Target, the alpha subunit of a bacterial prolyl 4-hydroxylase: MNQAIYSKITDALVDDGYIVIENAISKNLSHLLLQDAKIESNFRRAGISNFPALHIDTNRRRDKIHWLDDDGSVRSEFLAFADGLKEYLNKTLFLVLTYYESHYAIYNTGDFYETHVDAFKNSVNRVVTTVYYLNEGWREGDGGELVIYDEHNNFLKKVPPKANTLVVFLSEKFPHEVLPAIKKRYSIAGWFRVDKVA

Starting binder, a nanobody (VHH) of 118 residues: QVQLQESGGGLVQAGGSLRLSCAASGTIDSNSRMGWYRQAPGKEREFVATITNDGIAIYADSVKGRFTISRDNAKNTVYLQMNSLKPEDTAVYYCAVSDITPKPKMYWGQGTQVTVSS

Predicted structure:
Amino acid sequence: MNQAIYSKITDALVDDGYIVIENAISKNLSHLLLQDAKIESNFRRAGISNFPALHIDTNRRRDKIHWLDDDGSVRSEFLAFADGLKEYLNKTLFLVLTYYESHYAIYNTGDFYETHVDAFKNSVNRVVTTVYYLNEGWREGDGGELVIYDEHNNFLKKVPPKANTLVVFLSEKFPHEVLPAIKKRYSIAGWFRVDKVA
Amino acid sequence: QVQLQESGGGLVQAGGSLRLSCAASGTIDSNSRMGWYRQAPGKEREFVATITNDGIAIYADSVKGRFTISRDNAKNTVYLQMNSLKPEDTAVYYCAVSDITPKPKMYWGQGTQVTVSS
């Protein structure tokens, strides 16, 4: 049970709305997820959510993604961690999170994602965003940082994508971007959602 | 400032039913959650149920199928219909409201006693 880290995340969401945790889960998990991401062959360019059909705009977003499912692999271990967090946040903060969706993301050298917010008014029920980084041996100067801004677009935090780093933030509140890197950059992006029946 | 007033607790035989109410006074965010916790003697407070303003509800496993949470937004009131009550449901039941905007903030009621006799 990961109760200490869940409590730390919960307190930070109340106090600040976001948290960055280095050495968050385990180095072994991040390593195995990295190897899994490297052998996955079914990556696709990610779309821009504001369009009625899949729309790819490499001037705004250049990552490739692969959605995760609970397939009994190392992916299932990560998803179990996320499920425990969901239950903890629901019990402590009444967020009513109904499910978690996540994908691997790959940024090749020079790829980026322009500043955006993960939840749009009236179209997305994303409540809490997670990002889990997989990159081993990441050094000062390699780039690829996540830059987090407050809701007034003031700079808050610059996060290098080092292995076993977990970022959690309220999806509606924090514009953010991914800066270009000089080498390939691996992560898992995920969202806790409230599913409203249409 | 949100103030919460619970009612509807009492003594009931096993297999019986009770309906708890909790009225919130003051300004509640339109995206608030309302819900219930309970605390039995000598035990930690545990989650029971919560509901969004749109009627999406989640329940603790121990009460699924027996308890129903509902909400009247015009009255800022949350209800807990408790059916098929068991002696292990005996606890102080606390109303709670969670404002999520701008950040999560919880408000708590004083609690109402529910006692289920065998």
């Amino acid at each position: 049970m990961n109760q200490a880290i869940y409590s730390k995340i919960t307190d930070a969401l109340v106090d600040d709305g976001y948290i960055v945790i280095e050495n968050a889960i385990s180095k072994n998990l991040s390593h195995l997820l990295l190897q899994d991401a490297k052998i996955e062959s079914n990556f696709r360019r990610a779309g821009i959510s504001n369009f009625p059909a899949l729309h790819i705009d490499t001037n705004r977003r250049r990552d490739k993604i692969h959605w995760l499912d609970d397939d009994g692999s190392v992916r299932s271990e990560f998803l179990a961690f996320a499920d425990g967090l969901k239950e903890y946040l629901n019990k402590t903060l009444f967020l009513v999170l109904t499910y978690y969706e996540s994908h691997y993301a790959i940024y090749n050298t020079g790829d980026f994602y322009e500043t955006h917010v993960d939840a749009f008014k009236n179209s997305v029920n994303r409540v809490v965003t997670t990002v889990y980084y997989l990159n081993e041996g990441w050094r000062e100067g390699d780039g690829g940082e996540l830059v987090i801004y407050d809701e007034h677009n003031n700079f808050l935090k610059k996060v290098p994508p080092k292995a076993n780093t977990l970022v959690v933030f309220l999806s509606e509140k924090f514009p953010h971007e991914v800066l270009p890197a000089i080498k390939k950059r691996y992560s898992i992006a995920g969202w806790f959602r409230v599913d409203k029946v249409a | 400032q949100v103030q919460l007033q619970e009612s509807g607790g009492g003594l009931v035989q096993a297999g019986g039913s009770l309906r708890l109410s909790c009225a919130a006074s003051g300004t509640i965010d339109s995206n608030s959650r309302m819900g219930w916790y309970r605390q039995a003697p000598g035990k930690e407070r545990e989650f029971v149920a919560t509901i969004t303003n749109d009627g999406i509800a989640i329940y603790a496993d121990s009460v699924k199928g027996r308890f129903t949470i509902s909400r009247d937004n015009a009255k800022n009131t949350v209800y807990l219909q408790m059916n098929s009550l068991k002696p292990e449901d005996t606890a102080v039941y606390y109303c709670a409201v969670s404002d999520i905007t701008p950040k999560p903030k919880m408000y708590w009621g004083q609690g109402t006693q529910v006692t289920v006799s065998s």

The site centres on the target's N90 to V96, where a helix gives way to a loop carrying the hydrophobic side chains F94, L95 and V96. Target residues V14 to D16 lie on one flank and V194 to K196 on the other. The nanobody meets this surface with all three CDRs and with framework residues Y37 and F47. Residues are numbered sequentially along each chain, not by an antibody scheme.

All structures and effects on binding described here are computed rather than measured, and they may be mistaken.

## D54→E in CDR2

The substitution D54→E is predicted to be neutral. The binder's aspartate only grazes the target's K196, and glutamate, with the same charge and one more methylene, does likewise. The extra reach apparently buys nothing at this edge of the interface, and D54 stays.

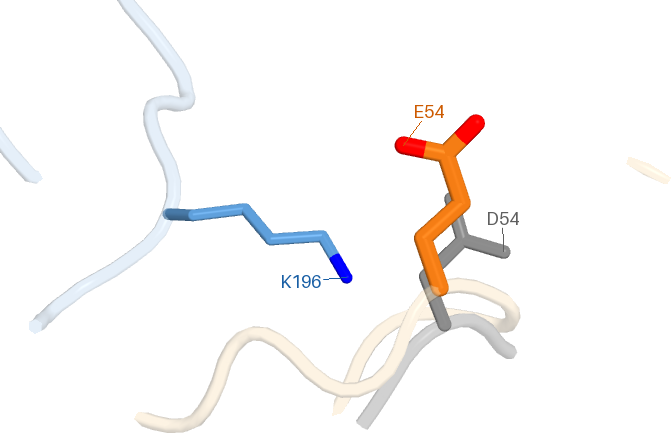
D54→E beside the target's K196, with the old side chain in gray, the new one in orange and target residues in blue. Throughout, dashed lines are the polar contacts of just the one model drawn; some don't hold up in repeat predictions, and the text doesn't count them.

## T52→M in CDR2

With T52→M, the variant ranks worse than the starting design. The short, branched threonine rests against the target's V96, whereas the methionine variant cannot be placed reliably on the target. Methionine is hydrophobic enough for a valine neighbour, so its length may be the difficulty.

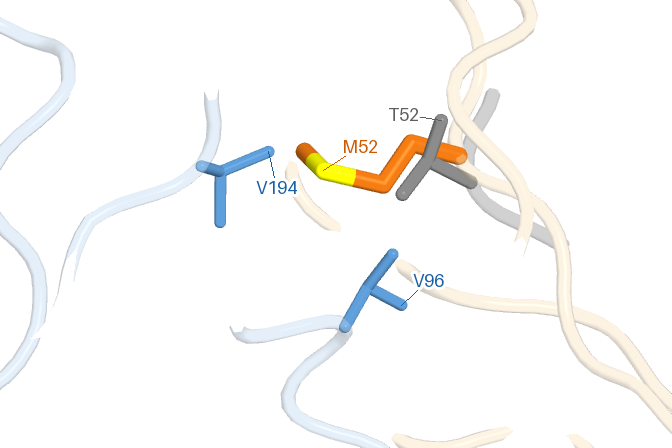
T52→M with the target's V96 and V194.

## P104→E in CDR3

P104→E is predicted to impair binding. The binder's proline lies against the target's V14 and L93, both nonpolar. The glutamate variant has no dependable modelled position, but a carboxylate here would plausibly give up water without finding a polar partner in return.

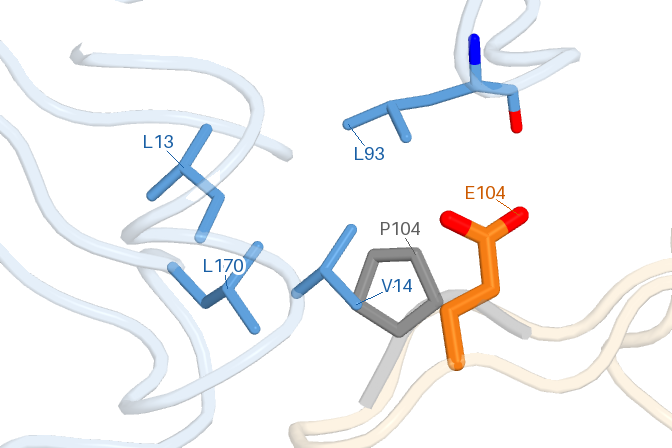
P104→E among target residues L13, V14, L93 and L170.

## S98→W in CDR3

The S98→W variant scores below the starting design. Serine makes a hydrogen bond to the backbone of the target's L93 and sits against F94. With tryptophan the arrangement of the complex becomes uncertain, perhaps because an indole is too large for a position so close to the target's main chain.

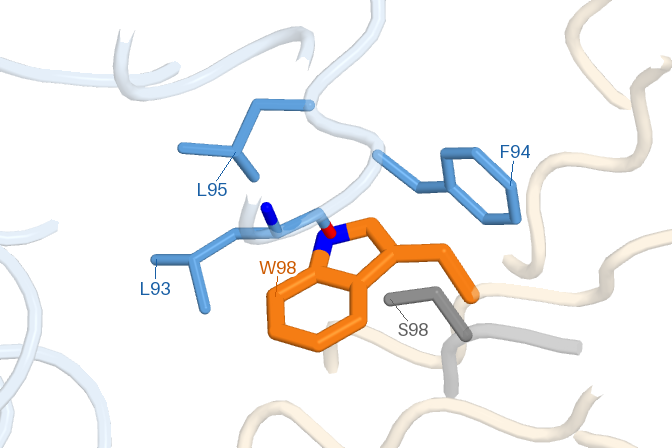
S98→W with the target's L93, F94 and L95.

## T50→F in CDR2

T50→F is predicted to be deleterious. The binder's threonine touches both F94 and V96 of the target. A phenyl ring might seem a natural partner for them, yet the variant yields no trustworthy model of the complex, suggesting that there is little room for one.

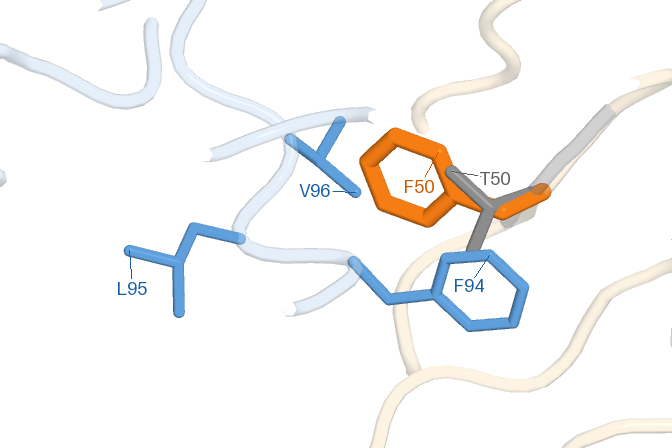
T50→F laid onto the earlier design's pose, with the target's F94, L95 and V96.

## A96→Y in CDR3

Making the substitution A96→Y gives a variant that ranks lower. The methyl group of the binder's A96 contacts the target's F94, which is also surrounded by binder residues including Y37, F47 and M106. Tyrosine leaves the docking unresolved and probably takes space that the target's ring needs.

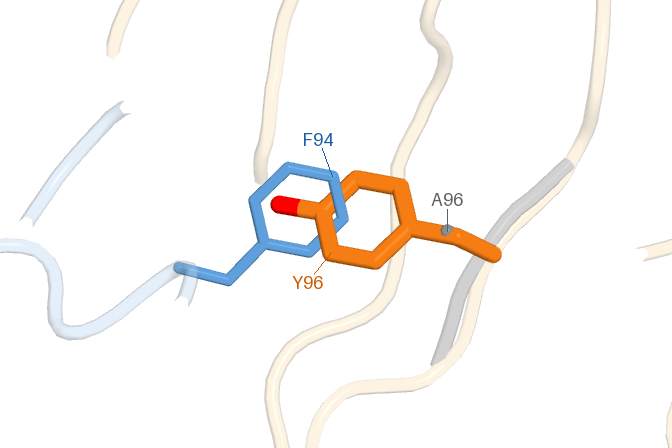
A96→Y superimposed on the earlier design's pose, next to the target's F94.

## R33→Y in CDR1

R33→Y ranks worse than the starting design. Arginine does two jobs here, hydrogen bonding to the backbone of the target's F94 and L95 while lying against F94 and V96. The tyrosine variant has no well-defined placement. A rigid ring with a single hydroxyl is unlikely to reproduce the reach and hydrogen bonding of arginine.

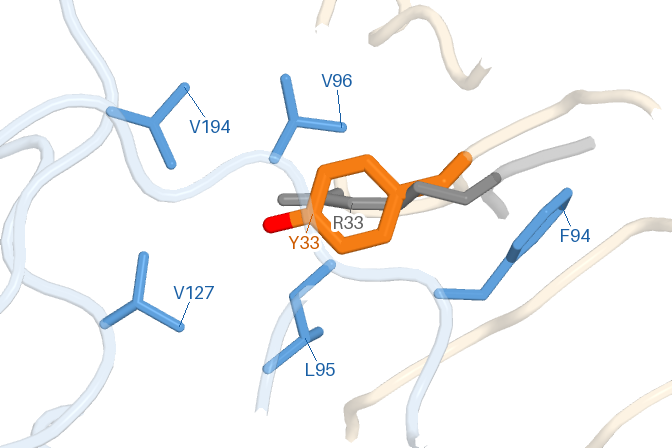
R33→Y with target residues F94, L95, V96, V127 and V194.

## I100→E in CDR3

The substitution I100→E is predicted to weaken binding. Isoleucine meets the target's L95 in a simple contact between aliphatic side chains. Where glutamate would sit is unclear, but the likely cost is the exchange of that hydrophobic contact for a charge beside a leucine.

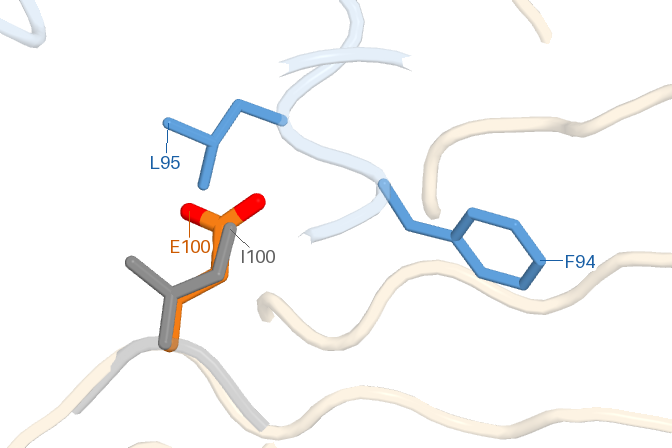
I100→E laid onto the earlier design's pose, near the target's F94 and L95.

## T50→Q in CDR2

T50→Q scores below the starting design. Glutamine is slimmer than phenylalanine, but it too fails to give a reliable complex. It is longer than threonine and carries a polar amide, either of which could disturb the fit against the target's F94 and V96.

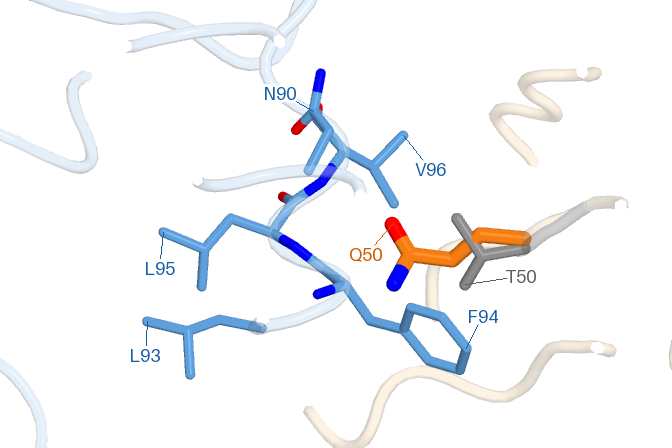
T50→Q on the earlier design's pose, with the target's N90 and L93 to V96.

## I56→N in CDR2

With I56→N, the design ranks lower. The binder's isoleucine lies along the target's V194, D195 and K196, and the asparagine variant cannot be positioned with any certainty. Although that stretch includes charged residues, the contact probably relies on their carbon atoms and on the valine, which an amide would match poorly.

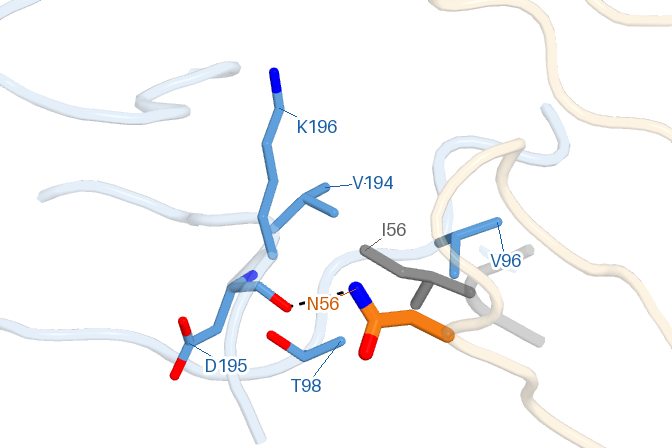
I56→N with target residues V96, T98, V194, D195 and K196.

## T50→W in CDR2

T50→W is predicted to be deleterious. Threonine's contacts with the target's F94 and V96 again give way to an uncertain model. Phenylalanine, glutamine and tryptophan differ in polarity but are all larger than threonine, which points to a tight space.

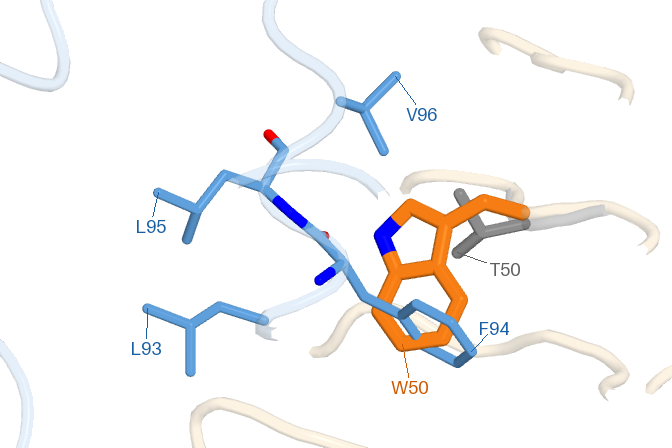
T50→W overlaid on the earlier design's pose, with the target's L93 to V96.

## K103→R in CDR3

K103→R ranks better and becomes the best design so far. Lysine lies against the target's V14, D15 and D16 and hydrogen bonds to the backbone of D15. Arginine keeps these interactions, adds a hydrogen bond to the backbone of V14, and reaches G17 and L170.

The positive charge near the target's aspartates is unchanged. The gain therefore seems to come from the broad guanidinium group, which can donate hydrogen bonds to neighbouring backbone carbonyls while covering more surface.

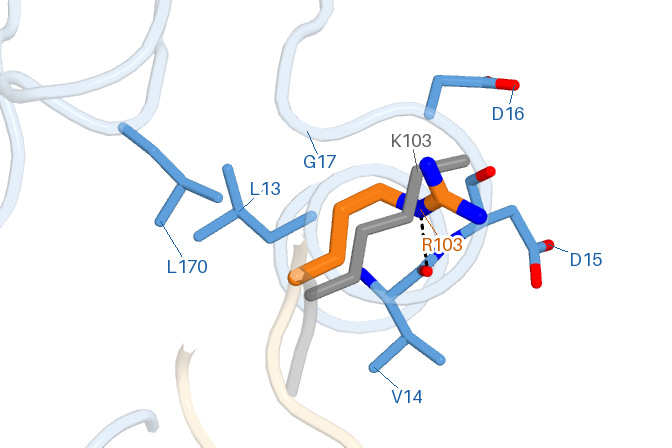
K103→R with the target's L13 to G17 and L170.

## T50→D in CDR2

T50→D, made in the design carrying R103, ranks far worse and gives no credible docking. Aspartate is close to threonine in size, so bulk cannot be the whole story at this position. Burying a negative charge against the target's F94 and V96 is the probable penalty, and T50 is kept.

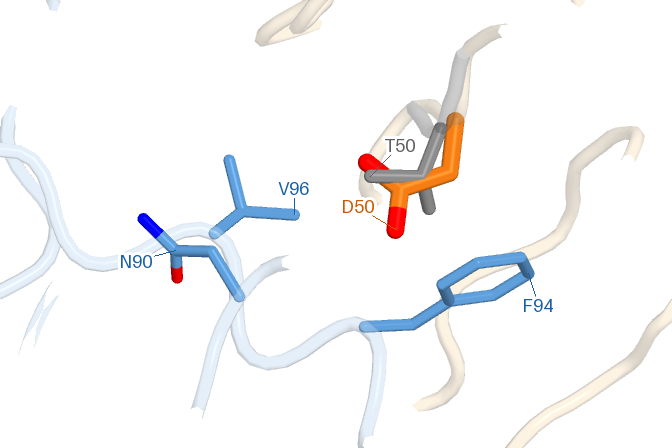
T50→D laid onto the earlier design's pose, with the target's N90, F94 and V96.

## S98→A in CDR3

The S98→A variant scores about level with the best design so far, which keeps its serine. Alanine loses the hydrogen bond to the backbone of the target's L93 but still touches F94. Taken with the tryptophan result, this suggests that small size matters more here than the hydroxyl does.

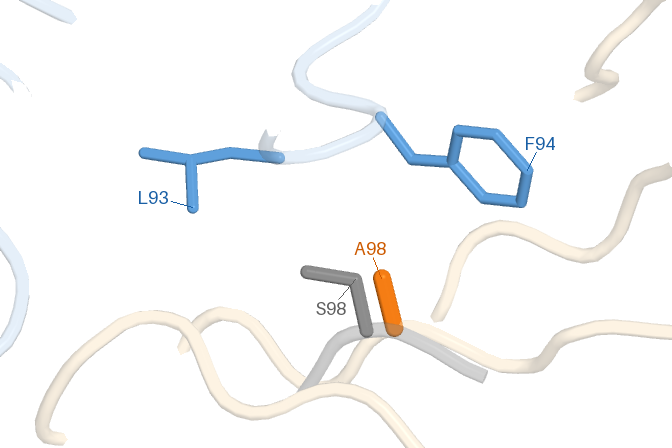
S98→A beside the target's L93 and F94.

## P104→V in CDR3

P104→V is predicted to improve binding and is carried forward with R103. In the preceding design, proline touches the target's L93 and L170. Valine retains both, adds L13 and V14, and forms a backbone-to-backbone hydrogen bond with L13. Unlike proline, it has a backbone NH to donate, and unlike glutamate, it suits the nonpolar surroundings; both features may contribute.

Neighbouring contacts shift as well. The binder's P102 now meets the target's K173, while R103 loses touch with D16, G17 and L170.

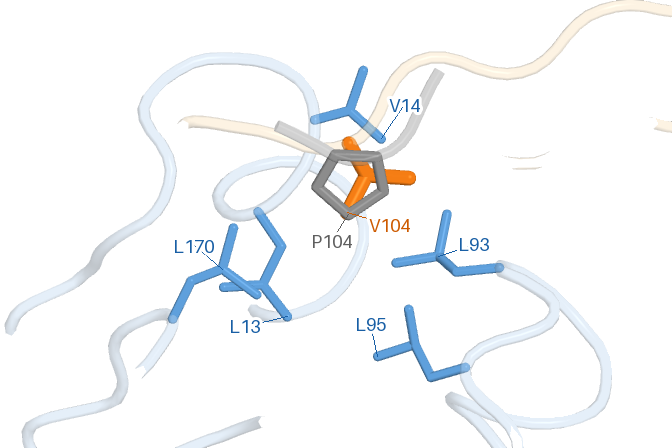
P104→V among target residues L13, V14, L93, L95 and L170.

## I58→S in CDR2

With I58→S, the variant ranks far lower than the best design so far. Isoleucine spans the target's N90 and V96, while the much smaller serine loses N90 and hardly reaches V96. The substitution probably leaves a gap beside the target's hydrophobic loop, and I58 is retained.

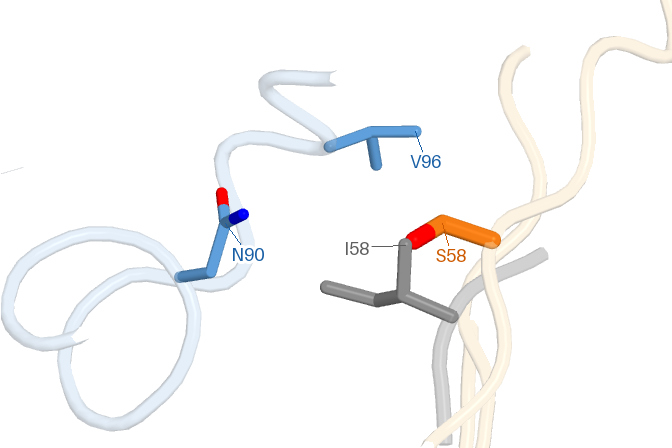
I58→S with the target's N90 and V96.

## T101→G in CDR3

T101→G scores above the best design so far and joins R103 and V104. Threonine rests against the target's K173, whereas glycine only brushes K173 and L170, and the binder's V104 loses its contact with the target's V14. These contacts do not explain the gain. Glycine may let the loop adopt a more favourable backbone shape, but that is conjecture.

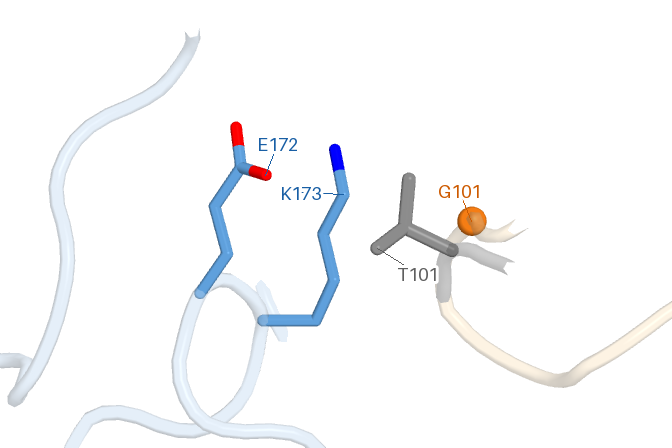
T101→G with the target's E172 and K173.

## The resulting design

The best design overall carries T101→G, K103→R and P104→V, all in CDR3. It ranks far better than the starting design, and its interface is modelled with confidence. In this model the binder's N31 also hydrogen bonds to the target's E172. R103 lies against the target's V14 to D16 without the backbone hydrogen bonds seen earlier, so those particular bonds are uncertain.

Final sequence: QVQLQESGGGLVQAGGSLRLSCAASGTIDSNSRMGWYRQAPGKEREFVATITNDGIAIYADSVKGRFTISRDNAKNTVYLQMNSLKPEDTAVYYCAVSDIGPRVKMYWGQGTQVTVSS

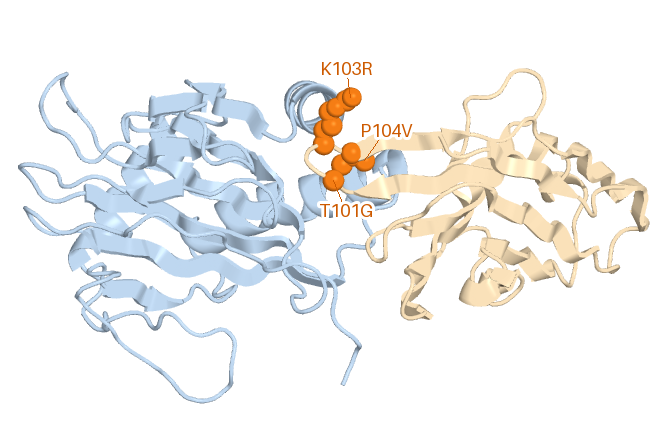
The whole final complex, with the target in pale blue, the binder in pale orange and the side chains that differ from the start as orange spheres.

## What the target wants from a binder

The predictions favor a close fit around the target's L93 to V96, with F94 at its centre. The binder's Y37, F47 and M106 help enclose that ring, though none is varied here. Beside them, the preferred side chains are small: threonine at 50 and 52, alanine at 96, and serine or alanine at 98. Arginine at 33 supplies both packing and hydrogen bonding to the target's backbone, and isoleucines at 56, 58 and 100 cover the surrounding surface.

On the flank formed by the target's L13 to D16, the models prefer arginine at 103 and valine at 104, the latter offering a hydrophobic side chain and a backbone that can pair with L13. Glycine is favored over threonine at 101, while 54 accepts either acidic residue.

The same predictions argue against added bulk at 50, 52, 96 and 98, tyrosine at 33, acidic side chains at 50, 100 and 104, and small polar replacements for the isoleucines at 56 and 58.